Designing a nanobody against a TfoX N-terminal domain protein

A phenylalanine sits on a loop of the target, offering an aromatic ring amid methionines, lysines and arginines. That target is a TfoX N-terminal domain-containing protein from Euzebya, and the binder is a nanobody. Every structure and every effect on binding here comes from computer prediction, not measurement.

Target sequence: MGEKGARLTADATARAEQLVEEWQPLGPVTSKKMFGGHGIFHDGSMFGMVDSKADVFLKARGEDSRVFEDAGSTKHGRMPYWSVPPTVADDEALLREWAQHAIDGIDR

Starting nanobody: QVQLQESGGGLVQAGGSLRLSCAASGSIAGIDMVGWYRQAPGKQREFVAISFDGRTDYAGSVKGRFTISRDNAKNTVYLQMNSLEPEDTAVYYCNVETEEREYWGQGTQVTVSA

Numbering is sequential along each chain, not by an antibody scheme. The phenylalanine is the target's Phe35. In the starting model, the binder's CDR2 loop lies against it, CDR1 reaches target Arg78 and Met79, and CDR3 faces target Lys59, Arg61 and Lys75. All mutations are in the binder, and each trial is compared with the parent, the best design so far.

Problem: In trial 1, how is predicted binding affected by glycine 30 to arginine, isoleucine 31 to valine, aspartate 57 to phenylalanine and glutamate 97 to aspartate?

Solution: Very negatively, and no reliable complex emerges. In the parent, Asp57 in CDR2 hydrogen-bonds to the backbone of target Phe35, which a phenylalanine side chain cannot do. Glu97 in CDR3 forms salt bridges with target Lys59 and Arg61, which a shorter acid may struggle to reach. The blame cannot be divided.

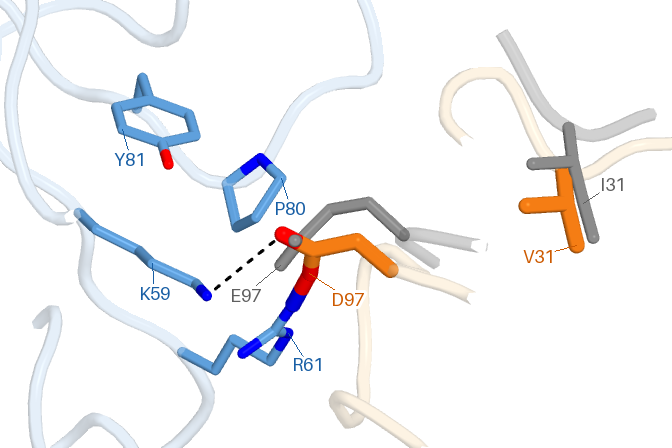
Mutations to Asp97 and Val31 near target Lys59 and Arg61, with old side chains gray, new ones orange and target residues blue. Each close-up shows one of several predicted models, with close polar atoms joined by dashes; only those that persist from model to model count as bonds in the text.

Problem: Say trial 2 introduces glycine 30 to serine, phenylalanine 52 to methionine, arginine 101 to tryptophan and glutamate 102 to aspartate. Predicted gain, loss, or no real change?

Solution: No real change, so the parent stays. Position 30 loses its backbone hydrogen bond to target Arg78, and Met52 keeps target Phe35 and Met79 but drops His76. Trp101 and Asp102 both gain bonds to target Arg61, perhaps balancing the losses.

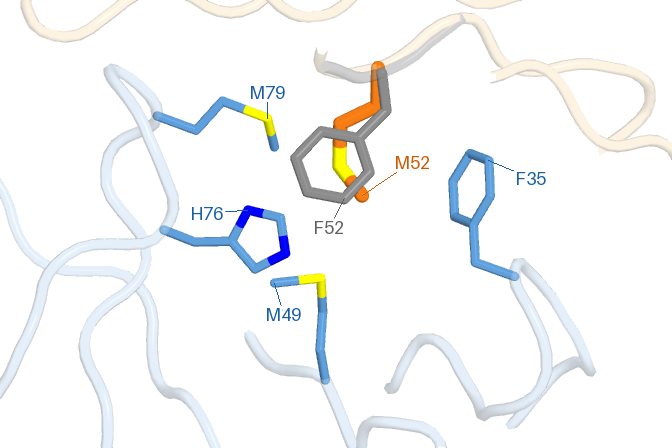
Phenylalanine 52 to methionine beside target Phe35, His76 and Met79.

Problem: If trial 3 changes phenylalanine 52 to tryptophan, does modelled binding suffer?

Solution: No, it holds steady, and the parent stays. The larger CDR2 ring keeps target Phe35, His76 and Met79 and adds Met49. This largely hydrophobic patch apparently has room for bulk without rewarding it.

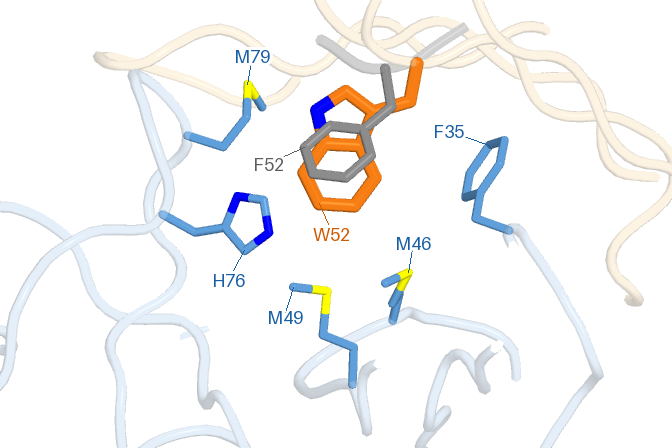
Phenylalanine 52 to tryptophan among target Phe35, Met49, His76 and Met79.

Problem: Is predicted binding enhanced in trial 4 by threonine 56 to serine?

Solution: No, it is essentially unaltered. Either residue only grazes target Phe35, so the missing methyl group probably matters little. Binder Gln44 gains a hydrogen bond to target Asp43, but the parent stays.

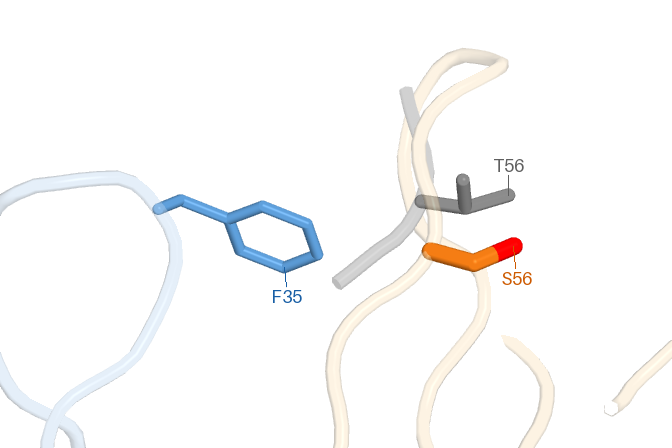
Threonine 56 to serine beside target Phe35.

Problem: In trial 5, is there any predicted binding penalty from isoleucine 31 to serine?

Solution: None; it is a bonus, and this becomes the parent. Ile31 in CDR1 has no consistent target contact, while Ser31 brushes target Arg78 and Met79. Binder Glu100 also gains a backbone hydrogen bond to target Arg61. A small polar residue may let the loops settle better.

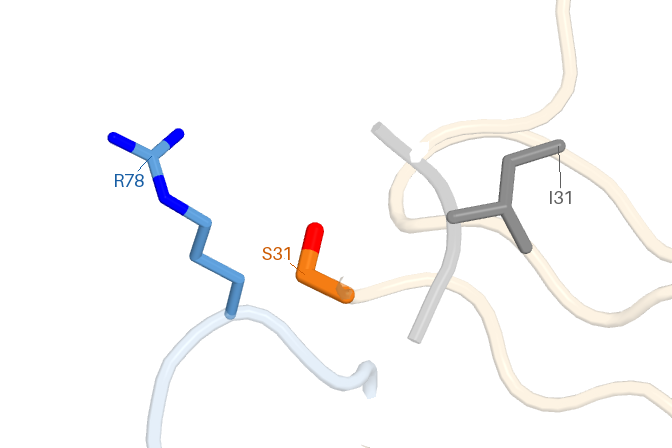
Isoleucine 31 to serine near target Arg78, with both binders overlaid.

Problem: In trial 6, how is computed binding affected by arginine 55 to histidine, glutamate 97 to phenylalanine, glutamate 100 to glutamine and arginine 101 to glutamate?

Solution: Very negatively, with no dependable docking. Phe97 cannot replace the salt bridges to target Lys59 and Arg61, and His55 may fit target Phe35 less well than arginine. Either could contribute.

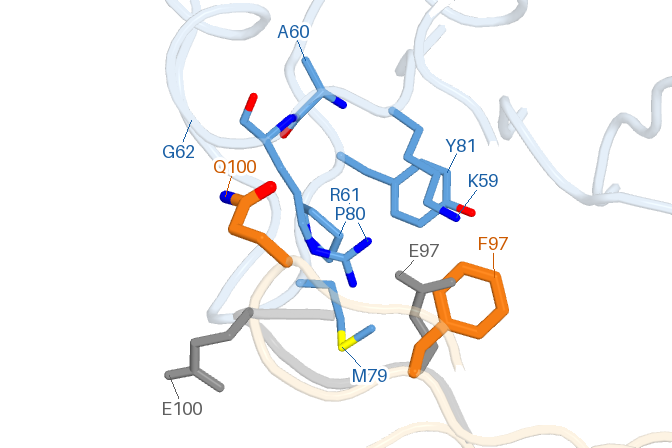
Mutations to Phe97 and Gln100, overlaid on the parent's pose near target Lys59 and Arg61.

Problem: Say trial 7 brings arginine 55 to isoleucine, aspartate 57 to methionine, glutamate 99 to glutamine and glutamate 100 to alanine. Predicted gain, loss, or no real change?

Solution: A large loss, leaving the binder's placement uncertain. Two CDR2 contacts with target Phe35 change at once, and neutral Gln99 cannot keep the salt bridge to target Lys75.

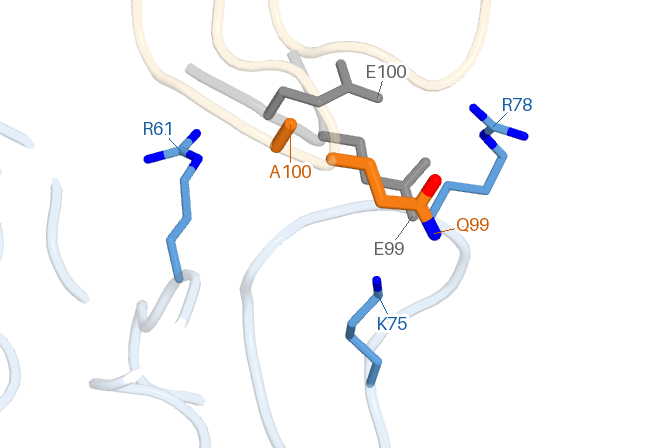
Mutations to Gln99 and Ala100 near target Arg61, Lys75 and Arg78.

Problem: If trial 8 changes methionine 33 to asparagine, glutamate 97 to aspartate, glutamate 99 to aspartate and glutamate 100 to tryptophan, does predicted binding suffer?

Solution: Yes, severely, and no trustworthy complex forms. Polar Asn33 replaces a hydrophobic partner for target Met79. Both shortened acids keep their charge, but may fall short of target Lys59, Arg61 and Lys75.

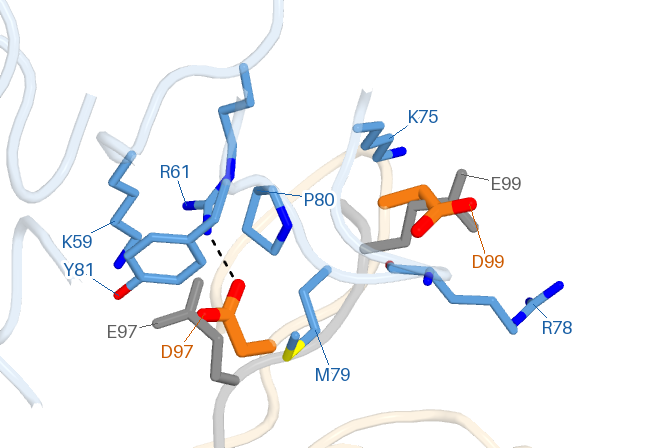
Mutations to Asp97 and Asp99 near target Lys59, Arg61 and Lys75.

Problem: Is modelled binding enhanced in trial 9 by phenylalanine 52 to methionine, alanine 59 to isoleucine, glutamate 100 to tyrosine and glutamate 102 to glycine?

Solution: Yes, enhanced, and all four pass into the new parent. Ile59 in CDR2 rests against target Lys32, which alanine does not steadily reach; a lysine's hydrocarbon stem can suit a hydrophobic neighbor. Meanwhile Met52 loses target Phe35, position 100 its hydrogen bond to target Arg61, and position 102 its salt bridge to target Lys59. Those contacts seem dispensable here, though no single mutation earns the credit.

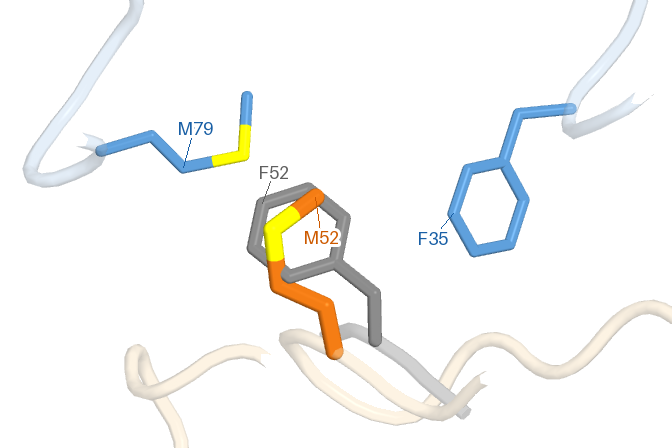
Phenylalanine 52 to methionine beside target Phe35 and Met79.

Problem: In trial 10, is there any predicted penalty from aspartate 32 to glutamate, valine 34 to alanine, threonine 98 to serine and arginine 101 to tryptophan?

Solution: None; it is a bonus, and all four carry forward. Asp32 has no consistent contact in the parent, whereas the longer Glu32 lies along target Arg78 and forms a salt bridge, a plausible source of the gain. Binder Met33 also picks up target Tyr81. Positions 98 and 101 keep their backbone hydrogen bonds to target Arg61, and position 34 stays off the interface.

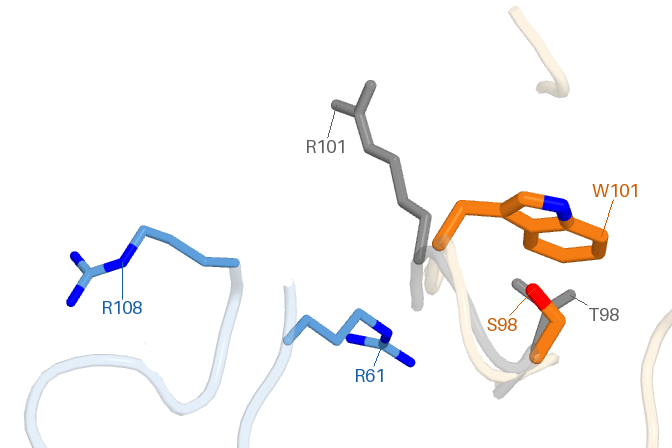
Mutations to Ser98 and Trp101 near target Arg61 and Arg108.

Problem: In trial 11, how is predicted binding affected by aspartate 53 to phenylalanine, arginine 55 to asparagine, isoleucine 59 to methionine and tyrosine 100 to phenylalanine?

Solution: Very negatively. Phe53 adds contact with target Gly77, Arg78 and Met79, and Asn55 still meets target Phe35, but Met59 loses target Lys32. More contact evidently need not help, and the size of the drop is not fully explained.

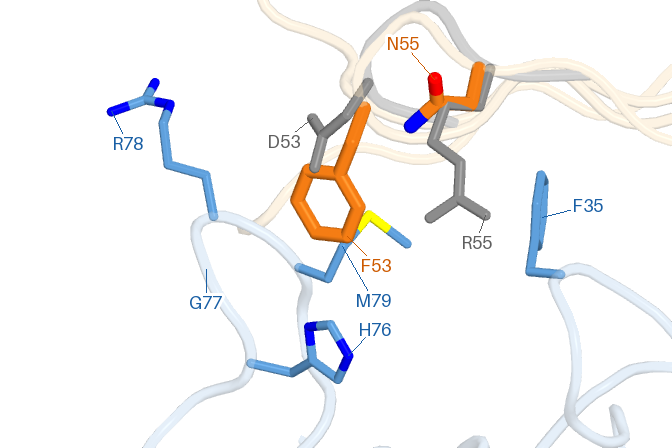
Mutations to Phe53 and Asn55 near target Phe35, Arg78 and Met79.

Problem: Say trial 12 makes just arginine 55 to histidine. Predicted gain, loss, or no real change?

Solution: A large loss, with no convincing arrangement of the two proteins. Arg55 lies against target Phe35, and its long, positively charged side chain may suit that ring in a way the shorter, mostly neutral histidine cannot.

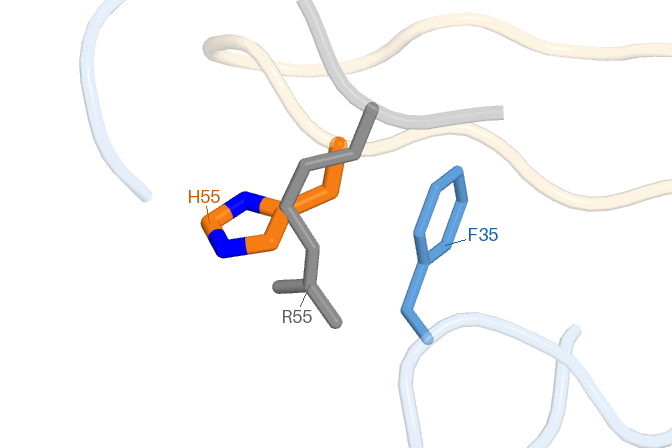
Arginine 55 to histidine beside target Phe35.

Problem: If trial 13 changes glutamate 32 to aspartate, methionine 52 to arginine, tyrosine 100 to aspartate and tryptophan 101 to arginine, does computed binding suffer?

Solution: Yes, badly. Asp32 still touches target Arg78 but loses the salt bridge, and position 101 loses its backbone hydrogen bond to target Arg61. Arg52 keeps target Phe35 and Met79, yet puts a charge on a hydrophobic patch, which may be costly.

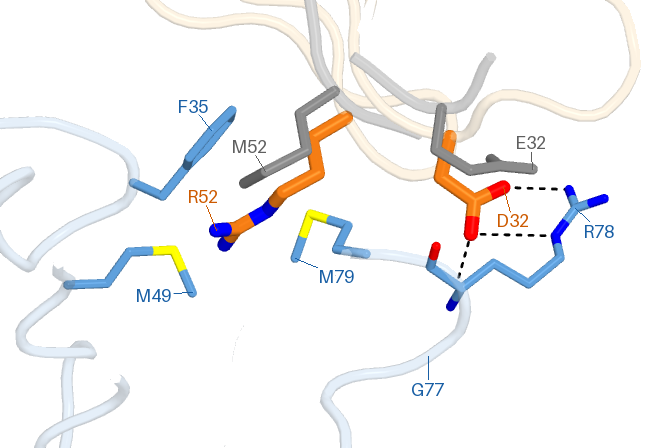
Mutations to Arg52 and Asp32 near target Phe35, Arg78 and Met79.

Problem: Is predicted binding enhanced in trial 14 by glutamate 32 to phenylalanine, methionine 33 to phenylalanine, aspartate 57 to tryptophan and isoleucine 59 to threonine?

Solution: No, it is greatly diminished, and the model cannot place the binder reliably. Aromatic rings replace the acids that bond to target Arg78 and the Phe35 backbone, while the contacts with target Met79 and Lys32 are altered too.

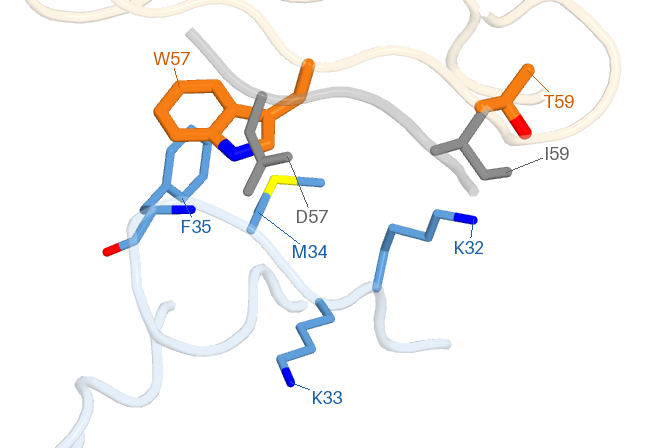
Mutations to Trp57 and Thr59 near target Lys32, Met34 and Phe35.

Problem: In trial 15, is there any modelled binding penalty from isoleucine 59 to tyrosine?

Solution: Yes, a heavy one. Tyr59 still contacts target Lys32, but the binder's framework residue Phe47 no longer does. The larger ring may disturb an arrangement in which isoleucine and Phe47 share that lysine.

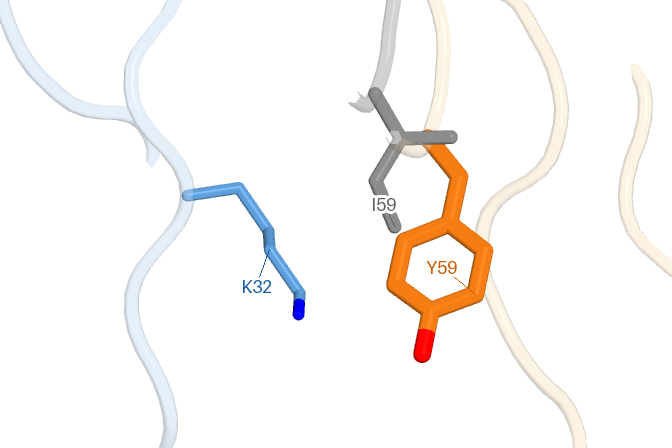
Isoleucine 59 to tyrosine beside target Lys32.

Problem: In trial 16, how is predicted binding affected by threonine 56 to valine, aspartate 57 to tyrosine, glutamate 97 to aspartate and serine 98 to glycine?

Solution: Very negatively, with no credible complex. Tyr57 brings bulk where a small acid bonds to the backbone of target Phe35, and Asp97 shortens the reach toward target Lys59 and Arg61. Neither effect is isolated.

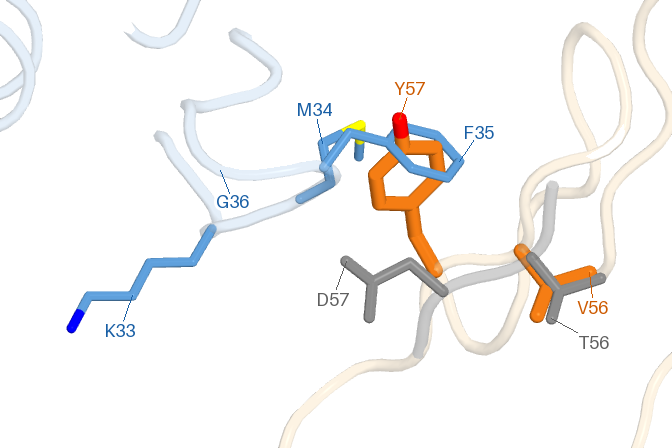
Mutations to Tyr57 and Val56, overlaid on the parent's pose near target Met34 and Phe35.

Problem: Say trial 17 combines arginine 55 to methionine, isoleucine 59 to tyrosine, tryptophan 101 to glutamine and glycine 102 to valine. Predicted gain, loss, or no real change?

Solution: A large loss, and the docking is unresolved. Tyr59 is already costly alone, and Met55 removes the charge beside target Phe35, so little can be concluded about the two CDR3 mutations near target Arg61.

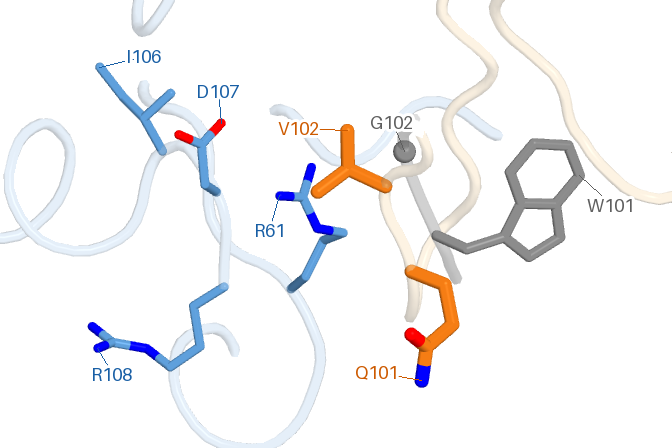
Mutations to Val102 and Gln101 near target Arg61, Asp107 and Arg108.

Problem: If trial 18 changes only aspartate 57 to methionine, does predicted binding suffer?

Solution: Yes, severely, with no dependable structure. Asp57 touches target Met34 and Phe35, so a hydrophobic replacement looks reasonable. But methionine cannot match its hydrogen bond to the Phe35 backbone, which probably anchors CDR2. The aromatic replacements fare poorly too, consistent with this reading.

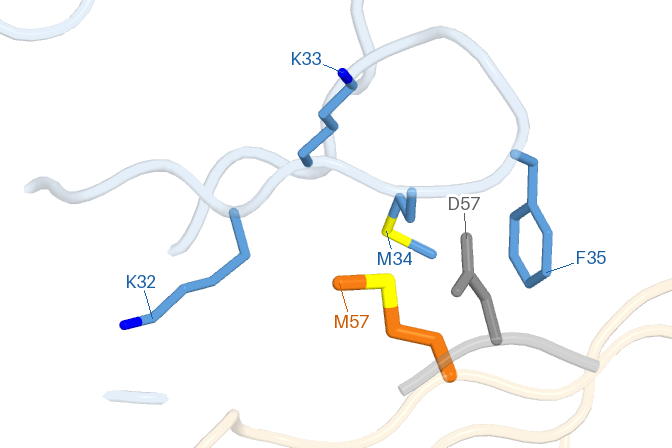
Aspartate 57 to methionine beside target Met34 and Phe35.

Problem: Is computed binding enhanced in trial 19 by glutamate 97 to methionine?

Solution: No, it is sharply diminished, and the binder has no reliable placement. Methionine offers similar length without the charge that pairs with target Lys59 and Arg61. Designs carrying Asp97 also lose, so both charge and reach may matter, although aspartate is never tested alone.

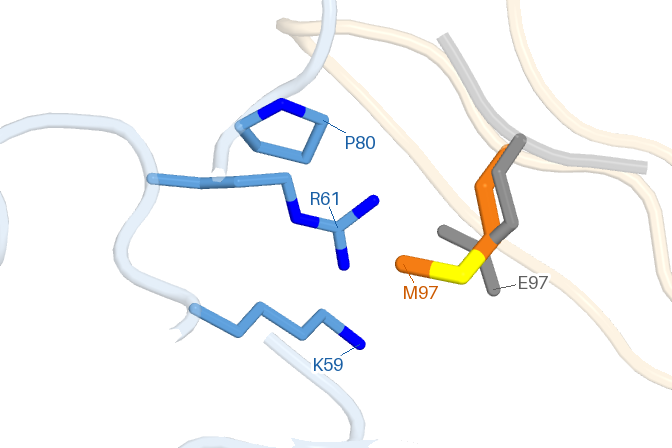
Glutamate 97 to methionine near target Lys59, Arg61 and Pro80.

The best design is the one from trial 10, which also carries the mutations of trials 5 and 9. It is predicted to bind far better than the starting nanobody, with moderate confidence in the interface.

Final sequence: QVQLQESGGGLVQAGGSLRLSCAASGSIAGSEMAGWYRQAPGKQREFVAISMDGRTDYIGSVKGRFTISRDNAKNTVYLQMNSLEPEDTAVYYCNVESEYWGYWGQGTQVTVSA

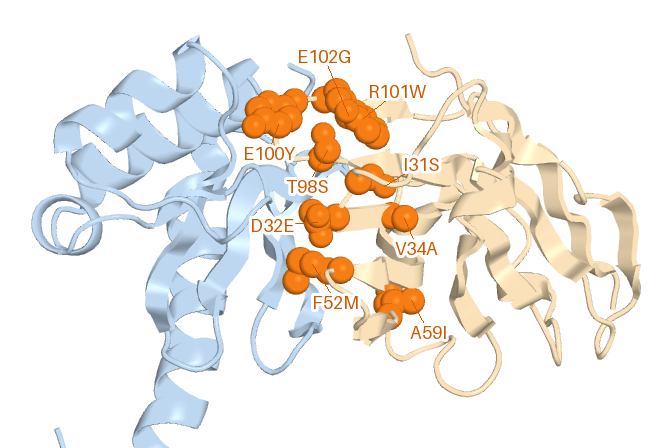
The final complex, with the target pale blue, the binder pale orange and side chains that differ from the start as orange spheres.

The predictions favor a binder that meets target Phe35 with Arg55 against the residue and Asp57 bonded to its backbone, and that offers Glu97 to target Lys59 and Arg61. They also favor a small polar Ser31 and, at position 59, isoleucine over tyrosine beside target Lys32. Evidence from grouped mutations suggests long acids at binder positions 32 and 99, for target Arg78 and Lys75.

Hydrophobic residues at binder positions 33 and 52 cover target Met79, with several shapes tolerated at 52. The untested Tyr37, Phe47 and Ile50 cover target Phe41, Met34 and Phe35. Binder positions 98 and 101 bond to target Arg61 through backbone and accept some side-chain variation. The models argue against trading the anchoring charged residues for hydrophobic ones, shortening the glutamates, or adding bulk merely to gain contact.